The binder covered a mostly β-strand surface of the bacterial chaperone NapD, where hydrophobic side chains lay among small polar residues and charged groups. The starting design was a 67-residue minibinder with an N-terminal strand and two helices.

Target sequence: MPIFSYLAIPEKNAVDEMCAELEATPHCEVITADKKEVVILVTDTPDNDTEEKLQQQLKNIKSLQSLSMTFGHADEELTREAQG

Starting binder sequence: ESFYFFLSWRIFAKYGDDIREILIKAMETVERKAKNTKDPERRERYEAIYLVLKNLLRAVDEALRSQ

All structures and binding effects described here were computed predictions, not experimental observations. Each design was made from, and compared with, the best so far, called the incumbent. Mutations always refer to the binder.

## Design 1: E1S

Glu1, at the start of the binder's strand, had no steady target contact. The predicted binding outlook for E1S was neutral, and the incumbent stayed. Ser1 only grazed target Glu81, probably too lightly to matter.

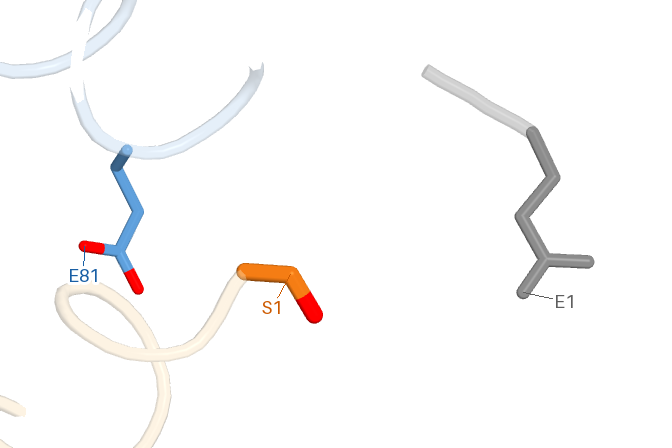
E1S near target Glu81, with the old binder overlaid on the new pose; close-ups show old side chains gray, new ones orange and target residues blue. Here and below, any dashes link polar atoms that lie close in one sampled model; the discussion ignores those that don't recur across predictions.

## Design 2: I11T

Ile11, in the binder's first helix, brushed target Ile9. I11T left predicted potency about the same and was not kept. The pose shifted and Thr11 skimmed target Leu7 and Ile9, apparently exchanging one marginal contact for others.

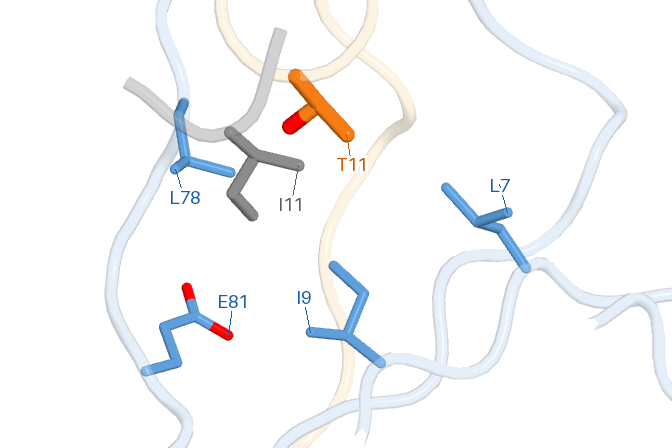
I11T with target Leu7, Ile9, Leu78 and Glu81.

## Design 3: F3M+A26S+R42P

Binder Phe3 had no steady partner, Ala26 rested on target Ile31 and Ile40, and second-helix Arg42 contacted target Met1 and formed a salt bridge with target Asp44. When F3M+A26S+R42P was modeled, the complex was destabilized, and the incumbent stayed. No reliable pose emerged. Proline cannot form that salt bridge and may disturb a helix, but its effect was not isolated.

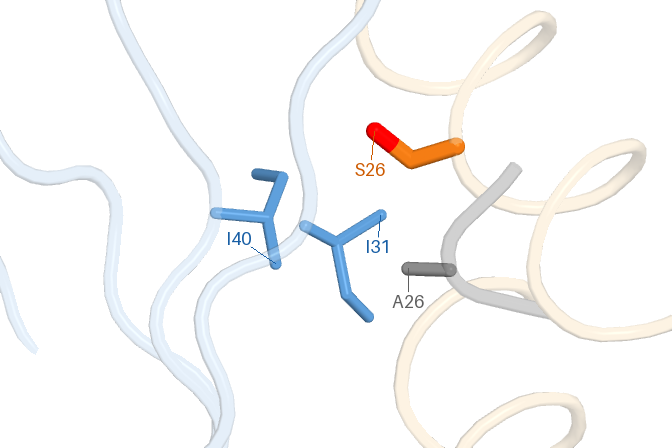
A26S with target Ile31 and Ile40.

## Design 4: F5L+D39T

Phe5 on the binder's strand grazed target Phe71, Gly72 and His73, while loop residue Asp39 brushed target Met1. The computed outlook for F5L+D39T was neutral, and neither was kept. Both positions lost their light contacts, which had presumably contributed little.

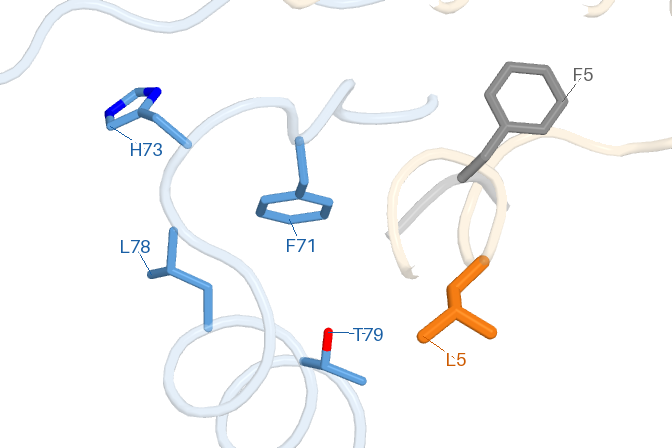
F5L with target Phe71, His73, Leu78 and Thr79.

## Design 5: E1S+L53Y

Binder Glu1 had no steady partner, and second-helix Leu53 only just reached target Ser5 and Thr70. E1S+L53Y was predicted to render the binder more potent and became the incumbent. In a shifted pose, Tyr53 hydrogen-bonded to target Ser5 and lay against both it and Ile40. Because E1S alone had been neutral, the gain probably came from tyrosine, whose ring and hydroxyl suit this mixed hydrophobic and polar patch.

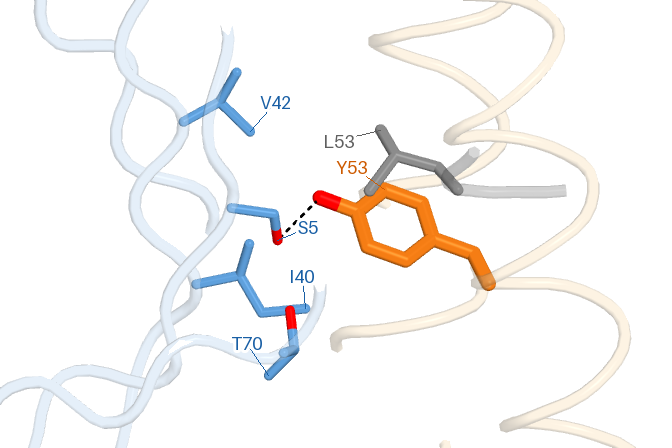
L53Y with target Ser5, Ile40, Val42 and Thr70.

## Design 6: F3Y+R42K

Binder Phe3 still lacked a partner, while Arg42 engaged target Met1 and Asp44. When F3Y+R42K was modeled, the complex was strongly destabilized, and both were discarded. Tyr3 found no steady contact, and Lys42 kept the salt bridge. The pose shifted and some first-helix packing was lost, but contacts at the mutated sites did not explain the penalty.

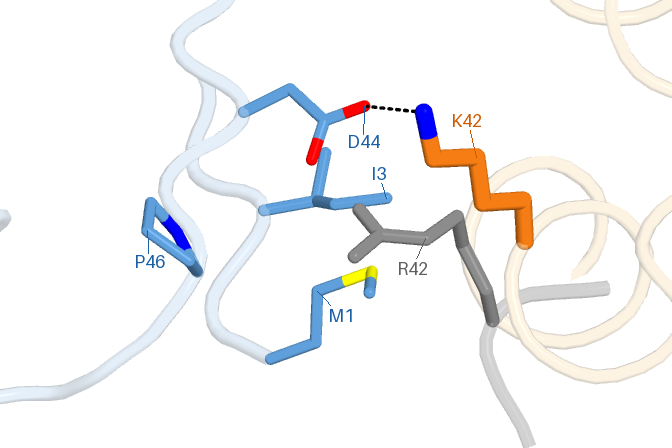
R42K with target Met1, Ile3, Asp44 and Pro46.

## Design 7: F5M+L23V+K33Y

Binder Phe5 now had no steady contact. In the first helix, Leu23 grazed target Ile40 and Lys33 formed a salt bridge with target Glu29. The predicted outlook for F5M+L23V+K33Y was strongly negative, and the incumbent stayed. Met5 gained a backbone hydrogen bond to target Met69, Val23 lost contact, and Tyr33 hydrogen-bonded to target Glu29. Losing the charge pair may have contributed.

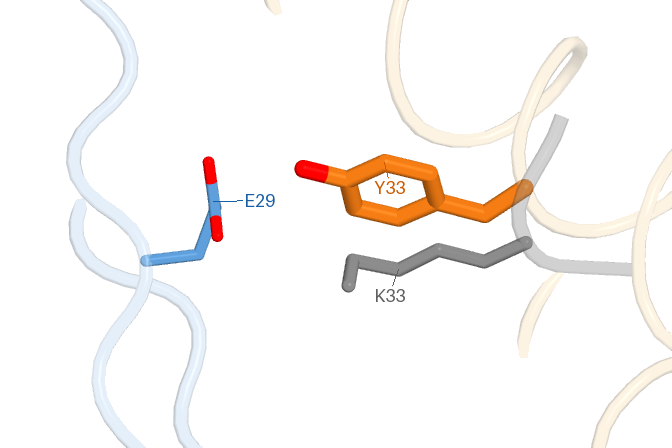
K33Y with target Glu29.

## Design 8: L7K+I19V+D39Q

Binder Leu7, in a loop, brushed target Ser68 and Met69, while Ile19 grazed target Leu7 and Asp39 grazed target Met1. L7K+I19V+D39Q rendered the binder neither more nor less potent in the model and was dropped. In a shifted pose, Lys7 and Val19 lost contact while Gln39 settled against target Met1, so small changes may have canceled out.

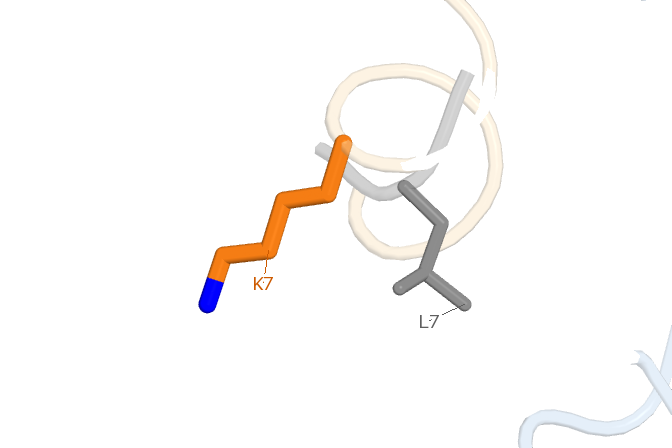
L7K, with the old binder overlaid on the new pose and no target residue near enough to draw.

## Design 9: R42K

Binder Arg42, the partner of target Met1 and Asp44, was next changed alone. When R42K was modeled, the complex was strongly destabilized, and the incumbent stayed. The pose shifted and Lys42 had no steady contact. Lysine had thus fared badly with or without the salt bridge, suggesting that arginine's reach and broad guanidinium group mattered beyond charge.

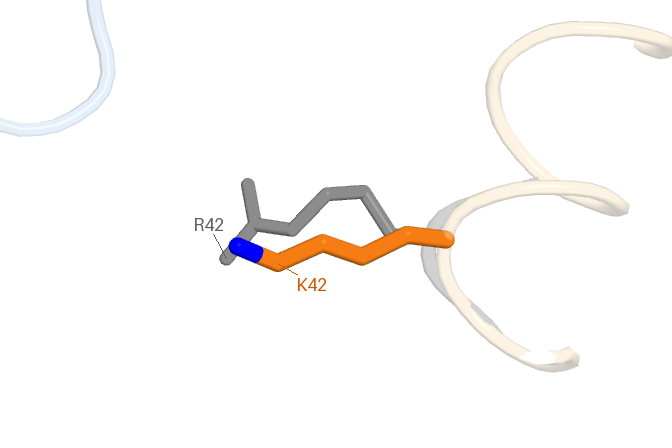
R42K, with the old binder overlaid on the new pose and no target residue within drawing range.

## Design 10: K33S

Binder Lys33 lay against target Glu29 in a salt bridge. The computed outlook for K33S was negative, and it was rejected. Short, uncharged Ser33 scarcely reached the glutamate, pointing to the lost bridge and packing as the likely cause.

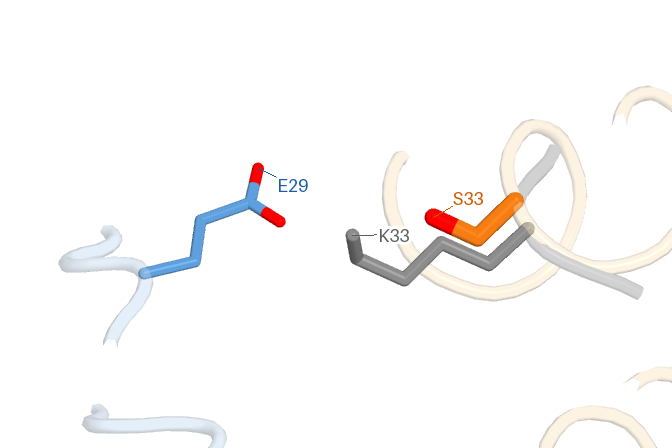
K33S with target Glu29.

## Design 11: F5V+I19L+I22L

Binder Phe5 lacked a partner, Ile19 grazed target Leu7, and first-helix Ile22 covered target Ala33, Val38, Val39 and Ile40. F5V+I19L+I22L raised predicted potency and became the incumbent. Val5 met target Thr70, Leu19 sat more fully on target Leu7, and Leu22 added target Ile31 and Thr32 to its contacts. Better hydrophobic fit was plausible, although no single mutation could be credited.

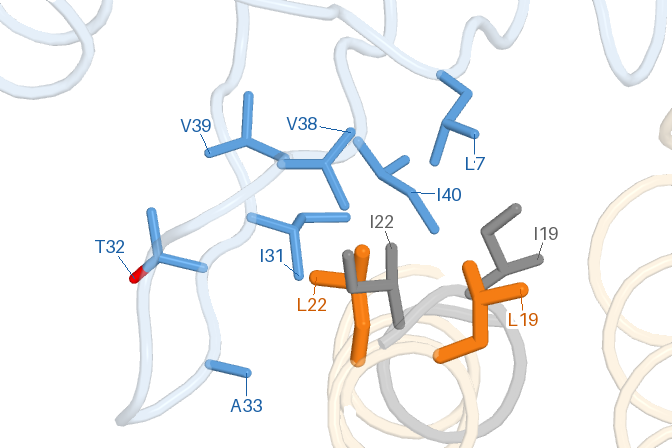
I22L and I19L with target Leu7, Ile31 to Ala33, and Val38 to Ile40.

## Design 12: A26G

Binder Ala26 rested on target Ile31 and Ile40. When A26G was modeled, the complex was essentially unaffected, and alanine stayed. Gly26 only skimmed both isoleucines, suggesting that the methyl group was dispensable.

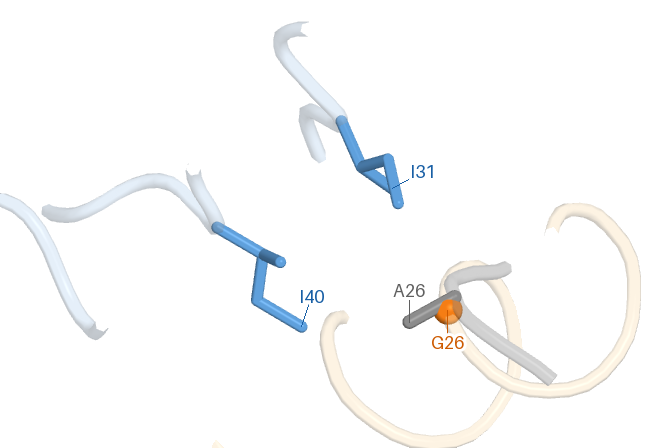
A26G with target Ile31 and Ile40.

## Design 13: D39S+R45A+I49L+L56H

Binder Asp39 lay against target Met1. In the second helix, Arg45 hydrogen-bonded to the target Met1 backbone and contacted target Ile3, Ile49 grazed target Ile3, Ser5 and Phe71, and Leu56 had no steady partner. The predicted outlook for D39S+R45A+I49L+L56H was positive, and all four entered the incumbent.

Ala45 met target His73 and Leu49 settled against target Ser5 and Phe71, while Ser39 and His56 made little or no contact. On the binder's strand, Ser1 gained a backbone hydrogen bond to target Ala74, and Phe3 reached target Phe4. The reshaped helix face may have helped the strand to seat.

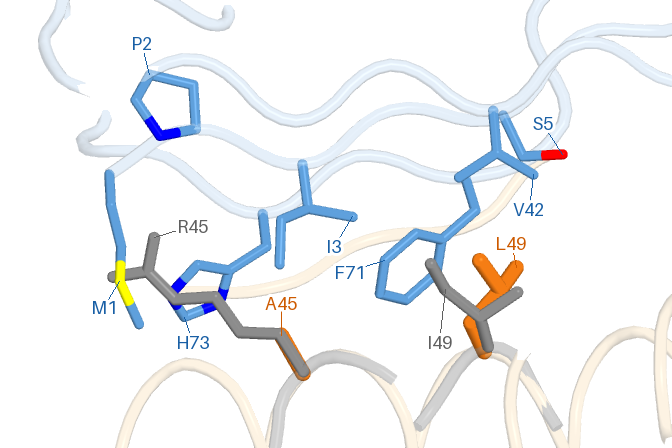
R45A and I49L with target Met1, Ile3, Ser5, Val42, Phe71 and His73.

## Design 14: E41I

Glu41, early in the binder's second helix, contacted target Met1 and hydrogen-bonded to target His73. E41I left modeled potency about the same and was not kept. Ile41 merely brushed the histidine, so the hydrogen bond appeared nonessential.

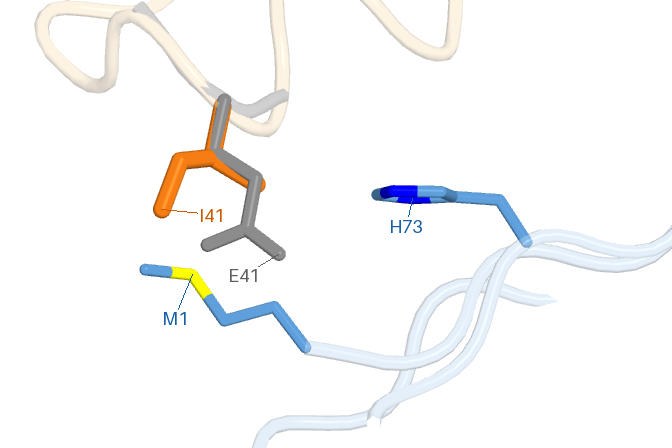
E41I with target Met1 and His73.

## Design 15: T29V

Thr29, in the binder's first helix, rested on target Ile31. When T29V was modeled, the complex was essentially unaffected, and the incumbent stayed. Similarly sized Val29 contacted target Glu29 and Ile31, suggesting that the hydroxyl was unnecessary.

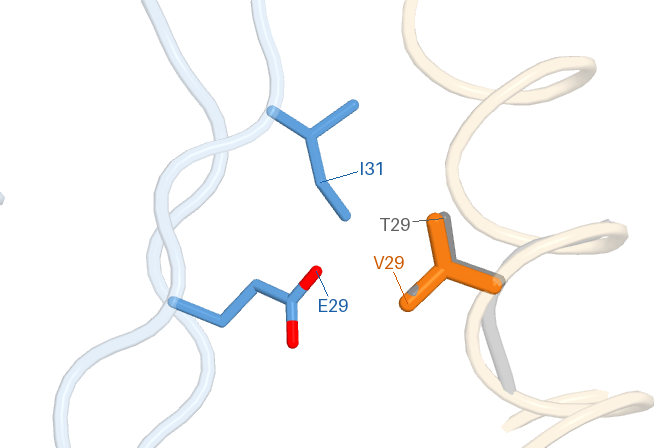
T29V with target Glu29 and Ile31.

## Design 16: Y15S+K25D

In the binder's first helix, Tyr15 covered target Ile9, Glu37 and Val38, and Lys25 hydrogen-bonded to the target Thr32 backbone. The computed outlook for Y15S+K25D was negative, and both were discarded. Ser15 made only a backbone hydrogen bond to target Glu37, Asp25 grazed target Ile31 and Thr32, and the binder's strand lost contacts. Removing the aromatic ring or adding negative charge near an acidic loop could have been responsible.

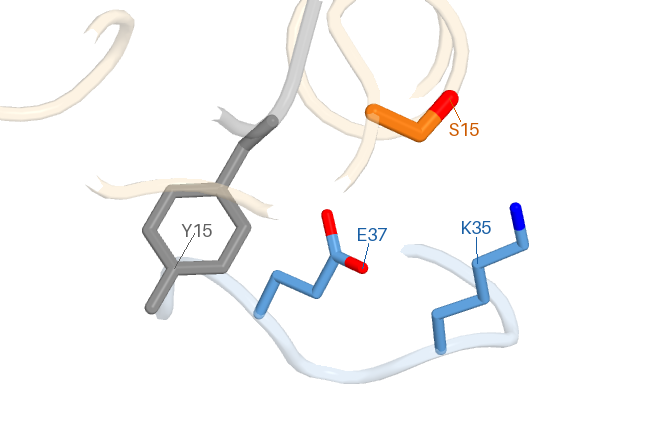
Y15S with target Lys35 and Glu37, with the old binder overlaid on the new pose.

## Design 17: Y4E

Tyr4, on the binder's strand, lay against target Phe71. Y4E was predicted to render the binder more potent and became the incumbent. Glu4 only brushed target Thr70, although neighboring binder Val5 gained packing there. The strand may have seated better, but the glutamate's own contacts did not explain the gain.

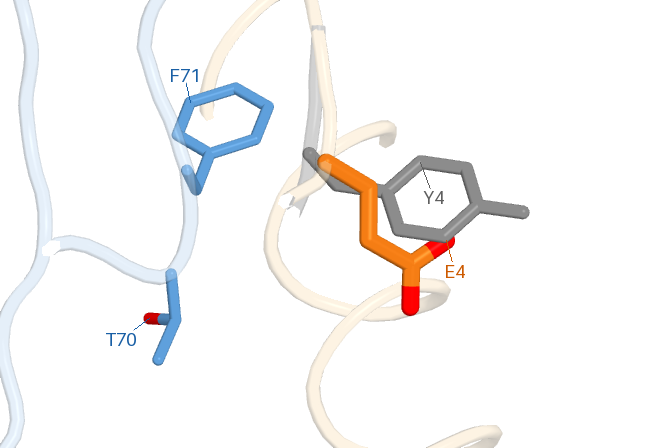
Y4E with target Thr70 and Phe71.

## Design 18: G16P+T29I

Binder Gly16 had no steady contact, and Thr29 rested on target Ile31. When G16P+T29I was modeled, the complex was destabilized, and the incumbent stayed. Pro16 found no partner and Ile29 kept the existing contact, but binder Asp18, Glu21 and Ala26 each lost some packing. Proline may have distorted the first helix, though neither mutation was tested alone.

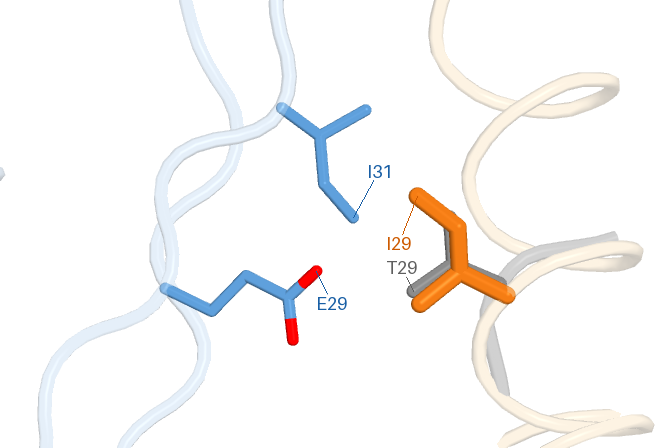
T29I with target Glu29 and Ile31.

## Design 19: S1M+V5L+L7K+K25Q

Binder Ser1 and Val5 formed backbone hydrogen bonds with target Ala74 and Thr70, respectively. Binder Leu7 contacted target Leu7 and Thr70, and Lys25 skimmed target Ile31 through Asp34. S1M+V5L+L7K+K25Q rendered the binder far less potent in the model and was rejected.

Binder Met1 now lay against target Lys59 and Leu64 through Leu67, and Leu5 against target Met69. Lys7 lost contact, and Gln25 remained marginal. Binder Ser2 paired with the backbone of target Gln65 and Leu67, suggesting that the strand had slipped into a less favorable pairing.

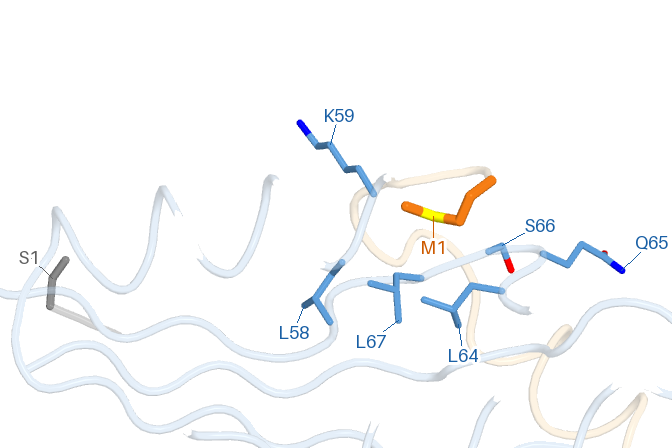
S1M with target Leu58, Lys59 and Leu64 to Leu67, with the old binder overlaid on the new pose.

## Final design and target preferences

Design 17 was the best overall, with far better predicted binding than the start. It carried E1S+Y4E+F5V+I19L+I22L+D39S+R45A+I49L+L53Y+L56H.

Final binder sequence: SSFEVFLSWRIFAKYGDDLRELLIKAMETVERKAKNTKSPERREAYEALYLVYKNHLRAVDEALRSQ

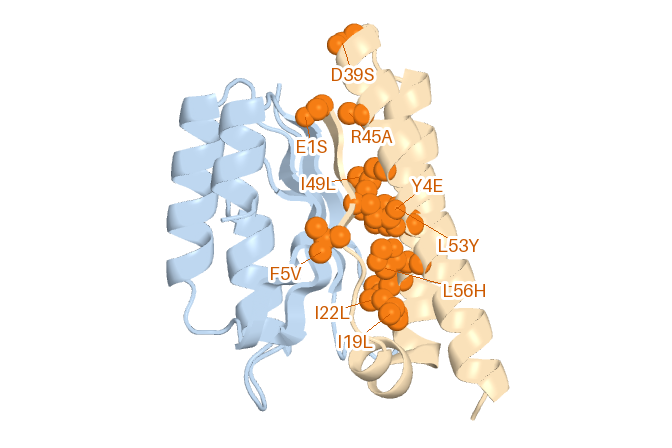
The final complex, with the target pale blue, the binder pale orange and side chains that differ from the start as orange spheres.

The predictions favored a binder with a hydrophobic center and specific polar contacts around it. On the first helix, aromatic Tyr15 covered target Ile9 and Val38, and aliphatic Leu22 spanned target Ile31 to Ala33 and Val38 to Ile40. On the second, Leu49 and Val52 met target Phe71, small Ala45 fitted against target His73, and Tyr46 and Tyr53 hydrogen-bonded to target Asp44 and Ser5, respectively. Single mutations most clearly supported keeping binder Arg42 opposite target Asp44 and binder Lys33 opposite target Glu29.

The favored binder strand paired its backbone at positions 1, 3 and 5 with target Ala74, Gly72 and Thr70, and carried glutamate rather than tyrosine at position 4. Binder positions 11, 26, 29 and 41 tolerated the single mutations tried. The predictions argued against replacing Arg42, even with lysine, or making position 33 uncharged. Less directly, combined mutations argued against helix prolines, loss of the Tyr15 ring and changes that displaced the strand.